Researcher: The target is the S-layer homology domain-containing protein from Agathobaculum.
Target sequence: MKKKLLMRLAAAALAVGMCLSSAGASYFTDVSPNSWYYGAAMECASYGLMNGYDDGSFRPNANVTRAECAQILSNINPEWRAEIIYYDVDSSKWYRNVVSHYGTYMGGTYTDTKHTTPFGYREYFYPNRACTREDFVYGVGNVIGISTDNNYSYFDDWVSINPNYIDVINAMRMYGIVNGDGTGMHGKFNPKKTITRAEVAQILCNLIEVAEN
Starting antibody, heavy and light variable chains, each numbered sequentially: VH: DVQLQESGPSLVKPSQTLSLTCSVTGDSIRFGFWSWIRKFPGNRLEYMGYVYSKGETYYNPSLKSRISITRDTSKNQYYLDLNSVTTEDTATYYCANFDRGYWGQGTLVTVSA VL: DIVLTQSPATLSVTPGNSVSLSCRASQSIDYALHWYQQKSHESPRLLIKYASRLLSGIPSRFSGSGSGTDFTLSINSVETEDFGMYFCQQHNGDPITFGGGTKLEIK

Co-folded model of the target and the binder:
Amino acid sequence: MKKKLLMRLAAAALAVGMCLSSAGASYFTDVSPNSWYYGAAMECASYGLMNGYDDGSFRPNANVTRAECAQILSNINPEWRAEIIYYDVDSSKWYRNVVSHYGTYMGGTYTDTKHTTPFGYREYFYPNRACTREDFVYGVGNVIGISTDNNYSYFDDWVSINPNYIDVINAMRMYGIVNGDGTGMHGKFNPKKTITRAEVAQILCNLIEVAEN
Amino acid sequence: DVQLQESGPSLVKPSQTLSLTCSVTGDSIRFGFWSWIRKFPGNRLEYMGYVYSKGETYYNPSLKSRISITRDTSKNQYYLDLNSVTTEDTATYYCANFDRGYWGQGTLVTVSA
Amino acid sequence: DIVLTQSPATLSVTPGNSVSLSCRASQSIDYALHWYQQKSHESPRLLIKYASRLLSGIPSRFSGSGSGTDFTLSINSVETEDFGMYFCQQHNGDPITFGGGTKLEIK
């Protein structure tokens, strides 16, 4: 299971990883070396998993849209297997292809069974909505093909997690890719919270660490 | 197949530190929750705590001032230290991985003068 | 702590008959109830997660049900290899706690 992911991330790290050990200067105007997310932001940028903005900012506290989450999934694993045409995804949008290819990994879609086309039902992706933590983490787990052989809940608020996601999210917790908030025995996942760019970066940094080690 | 094996002394004197080792094969202890549980005479089980990714720990509040769980990932082992033991700490001690529901065979530790 | 009360303490059964083992929680634990089997001189073996989810490799004669405070482990047509101790465990409260066990023995 981890070997394919390890080889892909190792190849990306080899291409970029010579720069990872560079000491020094902030890559982003709004990311202080003292921030809890500093290392994660720098590492994700160096792997090409997340990009900064034209103005030199990272925007650590900004919400991430569902379309942006789909782009991040494509950066993790550029090999897609499916294509879905979503009714609410205009063909002129920058995210049209990535959503069509990676939307099947993500939750939070809607199938309108009251409207039929020659090719099936209308499918909705909601590309501009802020992505929830559970939809993003579920998507990452699916795109890396995480093993769900164990089914223990490792978050104290597991009742709030979408039941269709629970096995994937538990596996992501087991490997330490996603962590709780430090409270109680296992911490809270906060599945319905909209995810920030800093939180995405930290999850991706944890994924890189797991893959490399 | 994950296998866990407890090792350490079978007899500890009151006021000493009980120290046990769990040796793990078939999986890496870098991932998952690696726990200690004890079974008292009379079959009562008590969860003691875990060590988790990056060395994070959780301890049962009833033991918090006396317990330490550590690990050595290069040896694929994790450890229990229980300080200031009394005869009431006499139990069979198990290491366990709850992620997969696997337990060691247990080791009886008697605390006696 | 959340107390798990198992009943009966001992259950005698003739192989081929079906049995049910009870575990009751002192407060709601939703589905976070797991069942273990421990045979003499063996380590505990996880049978069922989350009240009703049978682990791979466990015979289908084992099943679990319940939610909230009342949970049941059922063994349909007990076989001679099934005799031993059965523990429930909750994973919803802090800390994890265990039931006192039910001994399943041959009648």
């Amino acid at each position: 299971m981890k070997k394919k992911l390890l080889m892909r991330l190792a190849a990306a790290a080899l291409a970029v990883g010579m720069c990872l050990s560079s000491a020094g200067a902030s890559y982003f105007t709004d990311v202080s070396p003292n921030s809890w997310y500093y290392g994660a932001a720098m590492e994700c940028a160096s792997y090409g998993l997340m990009n900064g903005y034209d103005d030199g900012s990272f925007r650590p506290n900004a919400n991430v849209t569902r379309a942006e989450c789909a782009q991040i999934l494509s950066n993790i694993n550029p090999e897609w297997r499916a294509e879905i045409i979503y009714y609410d995804v205009d063909s002129s949008k920058w995210y049209r292809n990535v959503v069509s290819h990676y939307g099947t990994y993500m939750g939070g879609t809607y199938t309108d069974t009251k409207h039929t086309t020659p090719f099936g039902y209308r499918e909705y992706f909601y590309p501009n909505r802020a992505c929830t933590r559970e939809d993003f983490v579920y998507g990452v787990g699916n795109v890396i093909g995480i093993s769900t052989d164990n089914n223990y809940s490792y978050f104290d608020d597991w009742v709030s997690i979408n039941p269709n996601y629970i096995d994937v999210i538990n596996a992501m917790r087991m490997y330490g890719i996603v962590n709780g908030d430090g409270t109680g025995m296992h911490g809270k996942f906060n599945p319905k919270k909209t995810i920030t760019r800093a939180e995405v970066a930290q999850i991706l940094c944890n994924l890189i660490e797991v893959a490399e080690n | 197949d994950v296998q866990l094996q407890e090792s350490g002394p079978s007899l500890v004197k009151p006021s000493q530190t009980l120290s046990l080792t769990c040796s793990v094969t078939g999986d890496s202890i870098r991932f998952g929750f690696w726990s200690w549980i004890r079974k008292f005479p009379g079959n009562r089980l008590e969860y003691m705590g875990y060590v988790y990714s990056k060395g994070e720990t959780y301890y049962n509040p009833s033991l918090k001032s006396r317990i330490s769980i550590t690990r050595d990932t290069s040896k694929n082992q994790y450890y229990l230290d229980l300080n200031s033991v009394t005869t009431e700490d006499t139990a069979t001690y198990y290491c366990a991985n709850f992620d997969r529901g696997y337990w060691g065979q247990g080791t009886l530790v008697t605390v006696s003068a | 702590d959340i107390v798990l009360t198992q009943s009966p303490a001992t259950l005698s059964v003739t192989p081929g008959n079906s049995v049910s083992l009870s575990c009751r929680a002192s407060q709601s634990i939703d589905y976070a109830l797991h069942w273990y089997q421990q045979k003499s001189h063996e380590s505990p073996r996880l049978l069922i997660k989350y009240a009703s989810r049978l682990l791979s490799g466990i015979p289908s004669r084992f099943s679990g049900s319940g939610s909230g405070t009342d949970f049941t482990l059922s063994i349909n047509s007990v076989e001679t290899e099934d005799f031993g101790m059965y523990f429930c465990q909750q994973h919803n409260g802090d800390p994890i706690t265990f039931g006192g066990g039910t001994k399943l023995e041959i009648k």
Every structure and every binding outcome we discuss is a model's prediction; nothing has been measured in an assay. In step 1, what do heavy Phe31→Tyr and heavy Tyr52→Phe do?

Modeller: Computed binding goes up, so both mutations enter the working design. Residue 31, in the first heavy loop, packs against the target's Tyr175 and Val210 before and after. In the second loop, Tyr52 hydrogen-bonds to the target's Arg173 and Asn179 and packs on Arg173. Phe52 gives up those hydrogen bonds, keeps the packing and adds the target's Met174. A greasier ring probably suits that methionine, though the two mutations can't be separated.

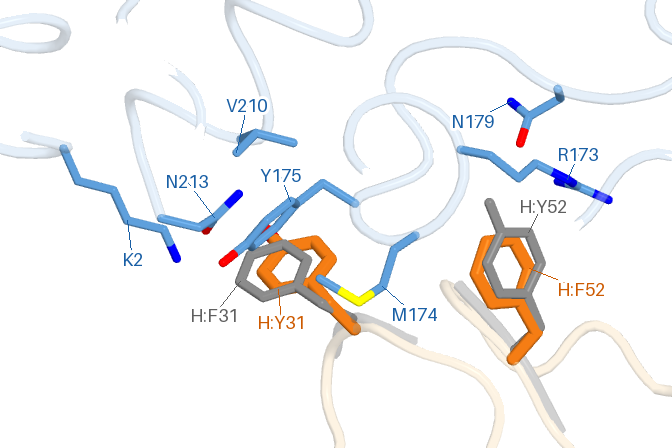
Heavy Phe31→Tyr and Tyr52→Phe near the target's Arg173, Met174, Tyr175 and Val210, with the old side chains gray, the new ones orange and the target's residues blue. Throughout, dashed lines are the polar contacts of just the one model drawn; some don't hold up in repeat predictions, and the text doesn't count them.

Researcher: Step 2 moves to the first light loop: light Tyr31→Arg with light Ala32→Gly.

Modeller: Computed binding goes up again, and the working design takes both. The contacts don't explain why. Residue 31 only grazes the target's Trp158, as tyrosine or as arginine, and trimming Ala32 to glycine weakens its packing on that same tryptophan. What the model does show is that this spot tolerates having very little side chain.

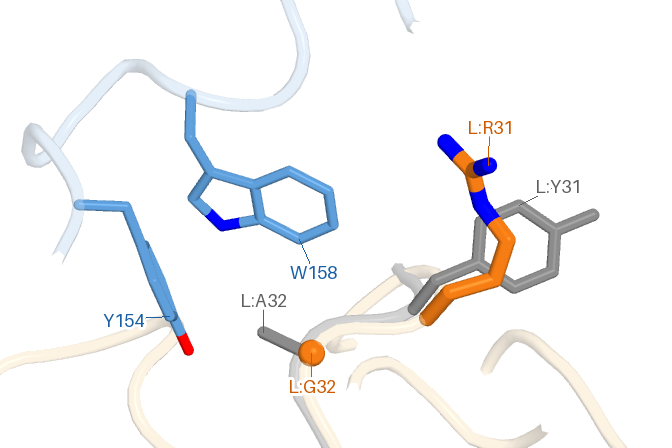
Light Tyr31→Arg and Ala32→Gly beside the target's Trp158 and Tyr154.

Researcher: Step 3 pairs heavy Phe98→Leu, in the third heavy loop, with light Asn92→His, in the third light loop.

Modeller: Computed binding stays about level, and the working design is left unchanged. Leu98 still packs on the target's Tyr152, as Phe98 does. His92 keeps the hydrogen bond to the target's Trp158 but loses the packing there. The main interactions survive, which probably accounts for the small effect.

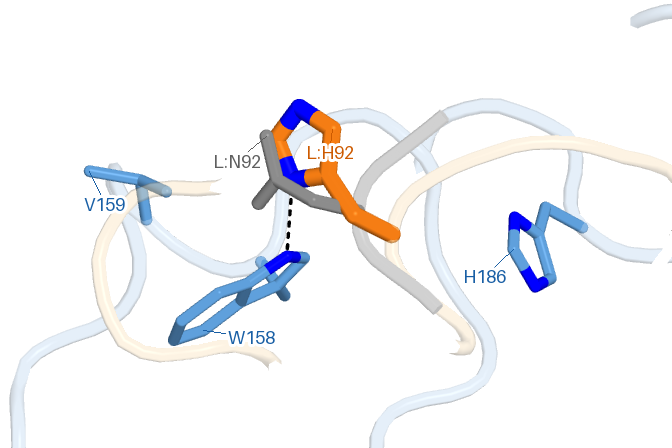
Light Asn92→His facing the target's Trp158.

Researcher: In step 4, light Gly32→Val and light His91→Val are made together.

Modeller: Computed binding goes down sharply; neither is kept. Val32 gains packing on the target's Trp158. His91, in the third light loop, had packed on the target's Tyr154, Met185 and His186 and hydrogen-bonded to His186; Val91 merely grazes His186. Nearby, light Asn92 and Asp94 also lose their hydrogen bonds to the target. A small aliphatic side chain at 91 is probably a poor stand-in for a ring, though Val32 may share the blame.

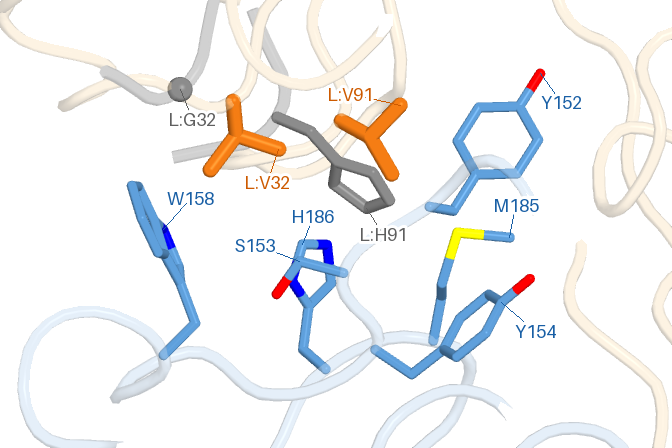
Light Gly32→Val and His91→Val near the target's Tyr154, Trp158, Met185 and His186.

Researcher: Step 5 combines heavy Gly32→Pro, in the first heavy loop, with light Ser56→Asn, in the second light loop.

Modeller: Down, and by a large margin, so the working design stands. Gly32 pairs backbone to backbone with the target's Met174. Pro32 packs on that methionine but loses the hydrogen bond, and heavy Asp99 loses its own backbone pairing with the target's Asn151. Proline's stiff backbone is a likely cause. Residue 56 has no steady contact in either form.

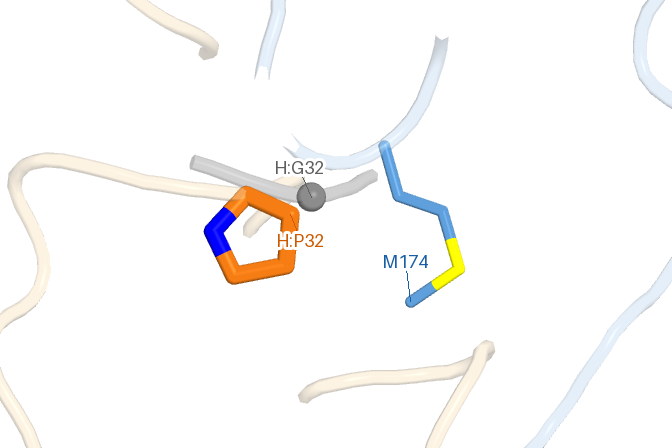
Heavy Gly32→Pro at the target's Met174.

Researcher: For step 6, take heavy Asp27→Thr and light Gly32→Glu.

Modeller: Computed binding drops a long way, and both are left out. Heavy residue 27 has no steady contact before or after. Glu32 does reach the target's Trp158, packing and hydrogen-bonding, yet it also brings a negative charge close to the target's Asp156. That repulsion plausibly outweighs the new contacts. Light Tyr50 loses its hydrogen bond to the target's Asn170 as well.

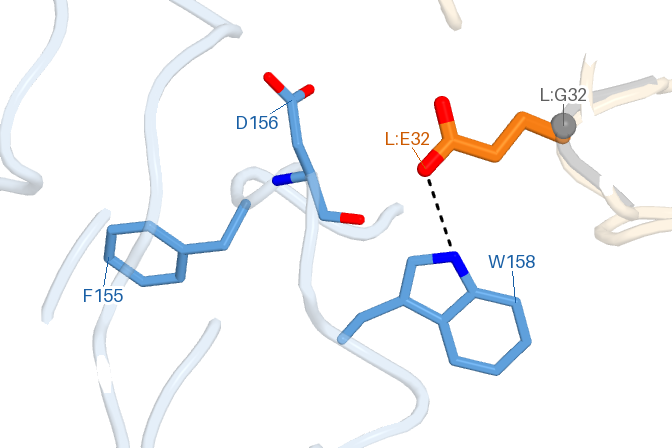
Light Gly32→Glu near the target's Asp156 and Trp158, with the old binder laid onto the new pose.

Researcher: Step 7 has heavy Asp27→Gln and heavy Phe33→Leu.

Modeller: Computed binding goes down, plainly but less steeply, and the working design doesn't change. Residue 27 again touches nothing steadily. In the first heavy loop, Phe33 packs on the target's Arg173 and His186, whereas Leu33 shifts to Tyr154. New contacts appear elsewhere, including a salt bridge from heavy Glu56 to the target's Arg173, but they don't rescue the design. Losing the aromatic ring is the likeliest reason.

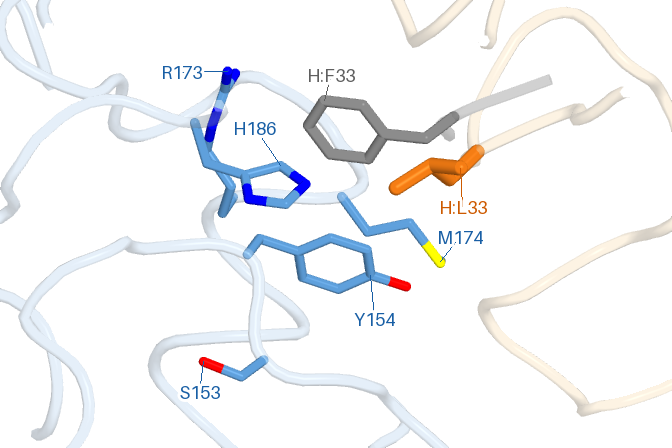
Heavy Phe33→Leu among the target's Tyr154, Arg173 and His186.

Researcher: Step 8 changes four residues: heavy Phe52→Gln, light Tyr50→Ile, light Asn92→Arg and light Ile96→Lys.

Modeller: Computed binding falls heavily, and the model no longer places the antibody with confidence, so the new contacts can't be read. In the working design, Phe52 packs on the target's Arg173, Met174 and Gly176; Tyr50 packs on Tyr152 and Trp158 and hydrogen-bonds to Asn170; Asn92 bonds to Trp158; Ile96 packs on Met185. Putting polar or charged groups on greasy contacts probably hurts, but no single mutation can be blamed. None is kept.

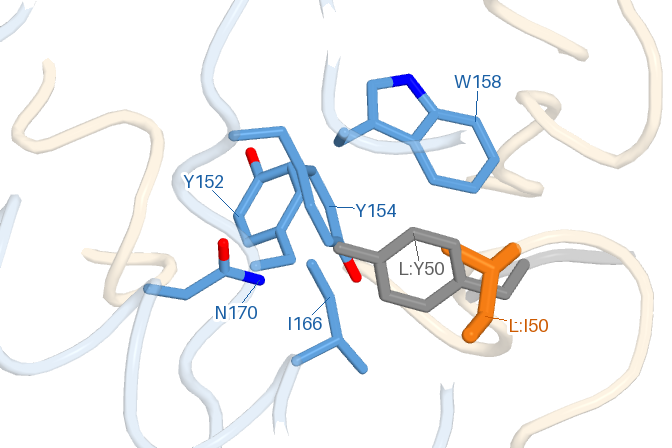
Light Tyr50→Ile near the target's Tyr152, Trp158 and Asn170.

Researcher: In step 9 the pair is heavy Tyr58→Glu, in the second heavy loop, and heavy Arg100→Ser, in the third.

Modeller: Much weaker computed binding; the working design stays put. Tyr58 packs on the target's Gly184 and Met185, while Glu58 turns to His186, with a hydrogen bond and some packing. Arg100 packs on the target's Met174 and hydrogen-bonds to Tyr175; the shorter Ser100 loses both. Either loss could matter, and the pair doesn't tell us which.

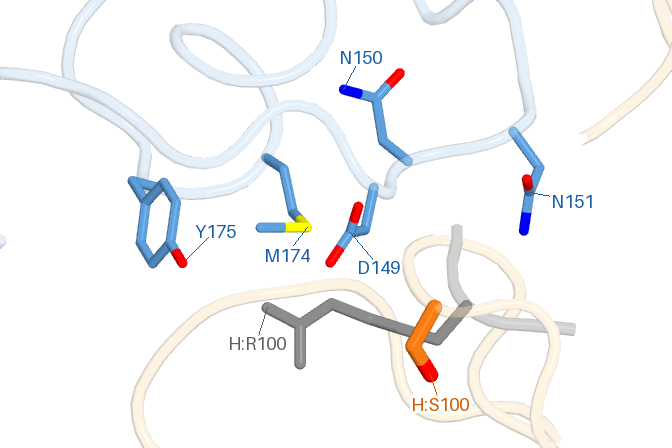
Heavy Arg100→Ser near the target's Asp149, Asn151, Met174 and Tyr175.

Researcher: Step 10 is another group of four: heavy Phe33→Val, heavy Tyr50→Val, heavy Asp99→Asn and light Arg53→Glu.

Modeller: Computed binding goes far down, again without a trustworthy placement, and all four are dropped. At stake were Phe33's packing on the target's Arg173 and His186, Tyr50's packing and hydrogen bond at Met185, Asp99's backbone pairing with Asn151, and light Arg53's salt bridge with Asp167. Glu53 would set negative against negative there, a likely contributor among several.

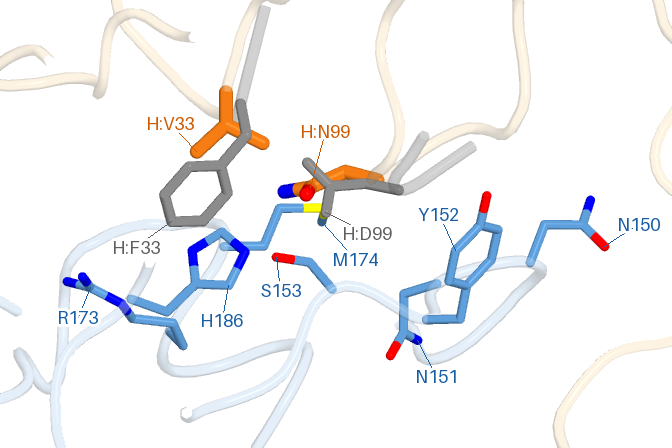
Heavy Phe33→Val and Asp99→Asn near the target's Asn151, Arg173, Met174 and His186, with the variant laid onto the earlier design's pose.

Researcher: Step 11 brings heavy Phe33→Tyr, heavy Gly101→Phe, light Tyr50→Phe and light Asp94→Asn.

Modeller: A large drop in computed binding, and nothing is carried forward. Tyr33 actually gains hydrogen bonds to the target's Arg173 and His186. Phe101 finds no steady contact. Phe50 keeps packing on the target's Trp158 but loses the hydrogen bond to Asn170, and Asn94 loses the one to Met185's backbone. Those lost polar contacts may explain the fall, but four mutations blur the picture.

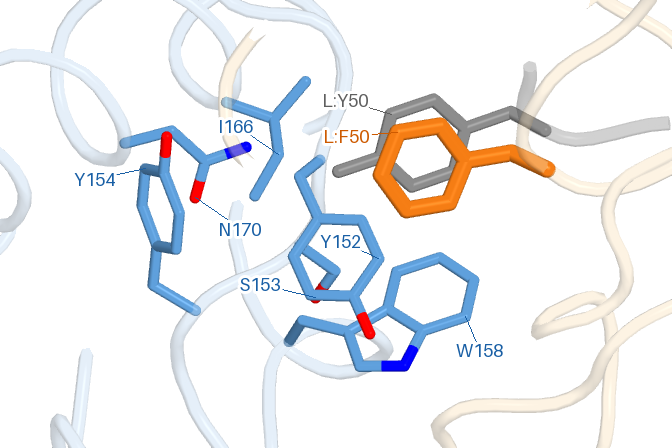
Light Tyr50→Phe near the target's Ser153, Trp158 and Asn170.

Researcher: Step 12 tries heavy Phe52→Trp alongside light Ser56→Glu.

Modeller: Computed binding goes down by a wide margin, so the working design keeps Phe52. Trp52 leaves the target's Arg173, Met174 and Gly176 and packs on Gly184 instead. Heavy Tyr47 and Tyr58 lose their packing on Met185 too. The larger ring is probably too big for this spot; residue 56 has no steady contact either way.

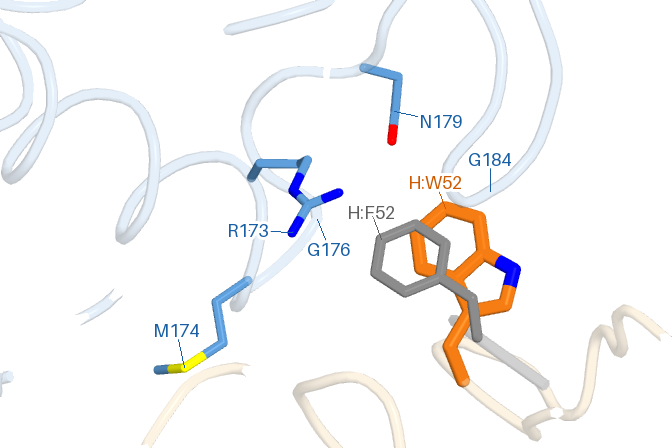
Heavy Phe52→Trp near the target's Arg173, Met174, Gly176 and Gly184.

Researcher: Step 13 groups heavy Gly101→Asp with three light-chain mutations: Asp30→His, His91→Phe and Asn92→His.

Modeller: Computed binding goes up, and all four join the working design. His30, in the first light loop, packs on the target's Trp158 as well as Val159. Phe91 exchanges His91's contacts with Tyr154, Met185 and His186 for packing on Tyr152, Ser153 and Trp158. His92 keeps its hydrogen bond to Trp158, and Asp101 barely meets the target. More aromatic surface around Trp158 probably helps, though the credit can't be divided.

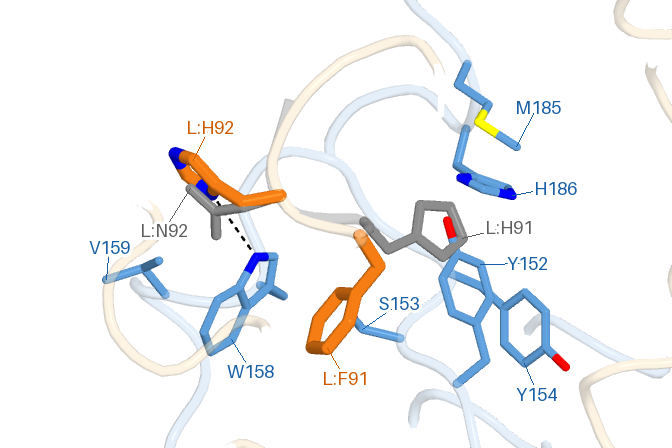
Light His91→Phe and Asn92→His near the target's Tyr152, Ser153 and Trp158.

Researcher: Step 14 starts from there, with heavy Tyr50→Arg and heavy Arg100→Tyr.

Modeller: Computed binding goes far down, and both are rejected. Arg50 keeps the hydrogen bond to the backbone of the target's Met185 but loses the packing on Met185 and His186. Tyr100 packs on Met174, where Arg100 now has only marginal contacts. The lost ring at 50 is the likelier problem, but that remains an inference.

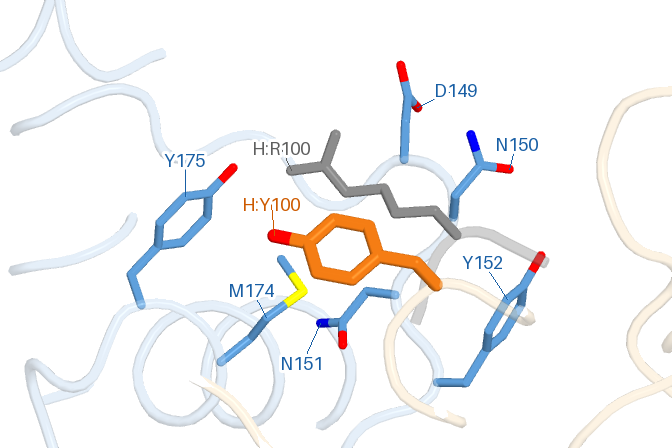
Heavy Arg100→Tyr near the target's Asp149, Asn151, Met174 and Tyr175.

Researcher: Which design comes out best, and how does it compare with the start?

Modeller: The one from step 13, whose computed binding is far above the starting antibody's.
Best design, heavy and light chains: VH: DVQLQESGPSLVKPSQTLSLTCSVTGDSIRYGFWSWIRKFPGNRLEYMGYVFSKGETYYNPSLKSRISITRDTSKNQYYLDLNSVTTEDTATYYCANFDRDYWGQGTLVTVSA VL: DIVLTQSPATLSVTPGNSVSLSCRASQSIHRGLHWYQQKSHESPRLLIKYASRLLSGIPSRFSGSGSGTDFTLSINSVETEDFGMYFCQQFHGDPITFGGGTKLEIK

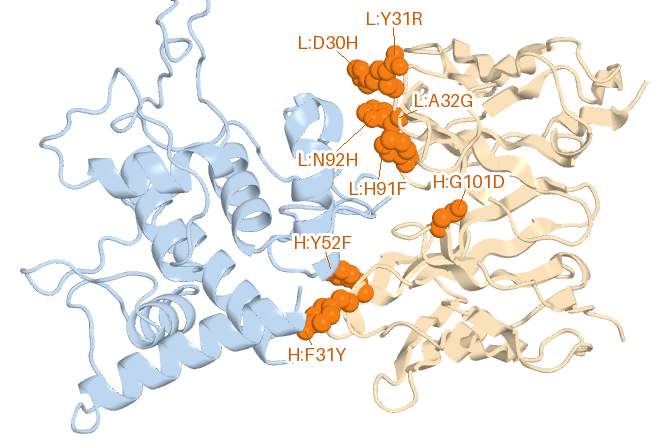
The whole final complex, with the target pale blue, the binder pale orange and the side chains that differ from the start shown as orange spheres.

Researcher: So what does this target want from a binder?

Modeller: The predictions favor aromatic rings around a few target residues. On the heavy chain, Phe33 serves Arg173 and His186, and leucine, valine and tyrosine all accompany losses. Phe52 suits the Met174 patch; glutamine and tryptophan fare badly. Tyr50 and Tyr58 cover Met185, where charged replacements coincide with large drops. Gly32 should stay free to pair through its backbone, so avoid proline.

On the light chain, keep residue 32 small: valine and glutamate both come with steep falls. Position 91 favors a ring, with phenylalanine in the best design and valine in a poor one. Tyr50 offers both packing and a hydrogen bond to Asn170. At 92, asparagine or histidine can bond to Trp158. Arg53 matches Asp167's negative charge, as heavy Lys54 matches Glu209's, though Lys54 was never varied. Avoid adding negative charge near Asp156 or Asp167. Most of these mutations were made in company, so treat each lesson as a lead, not a rule.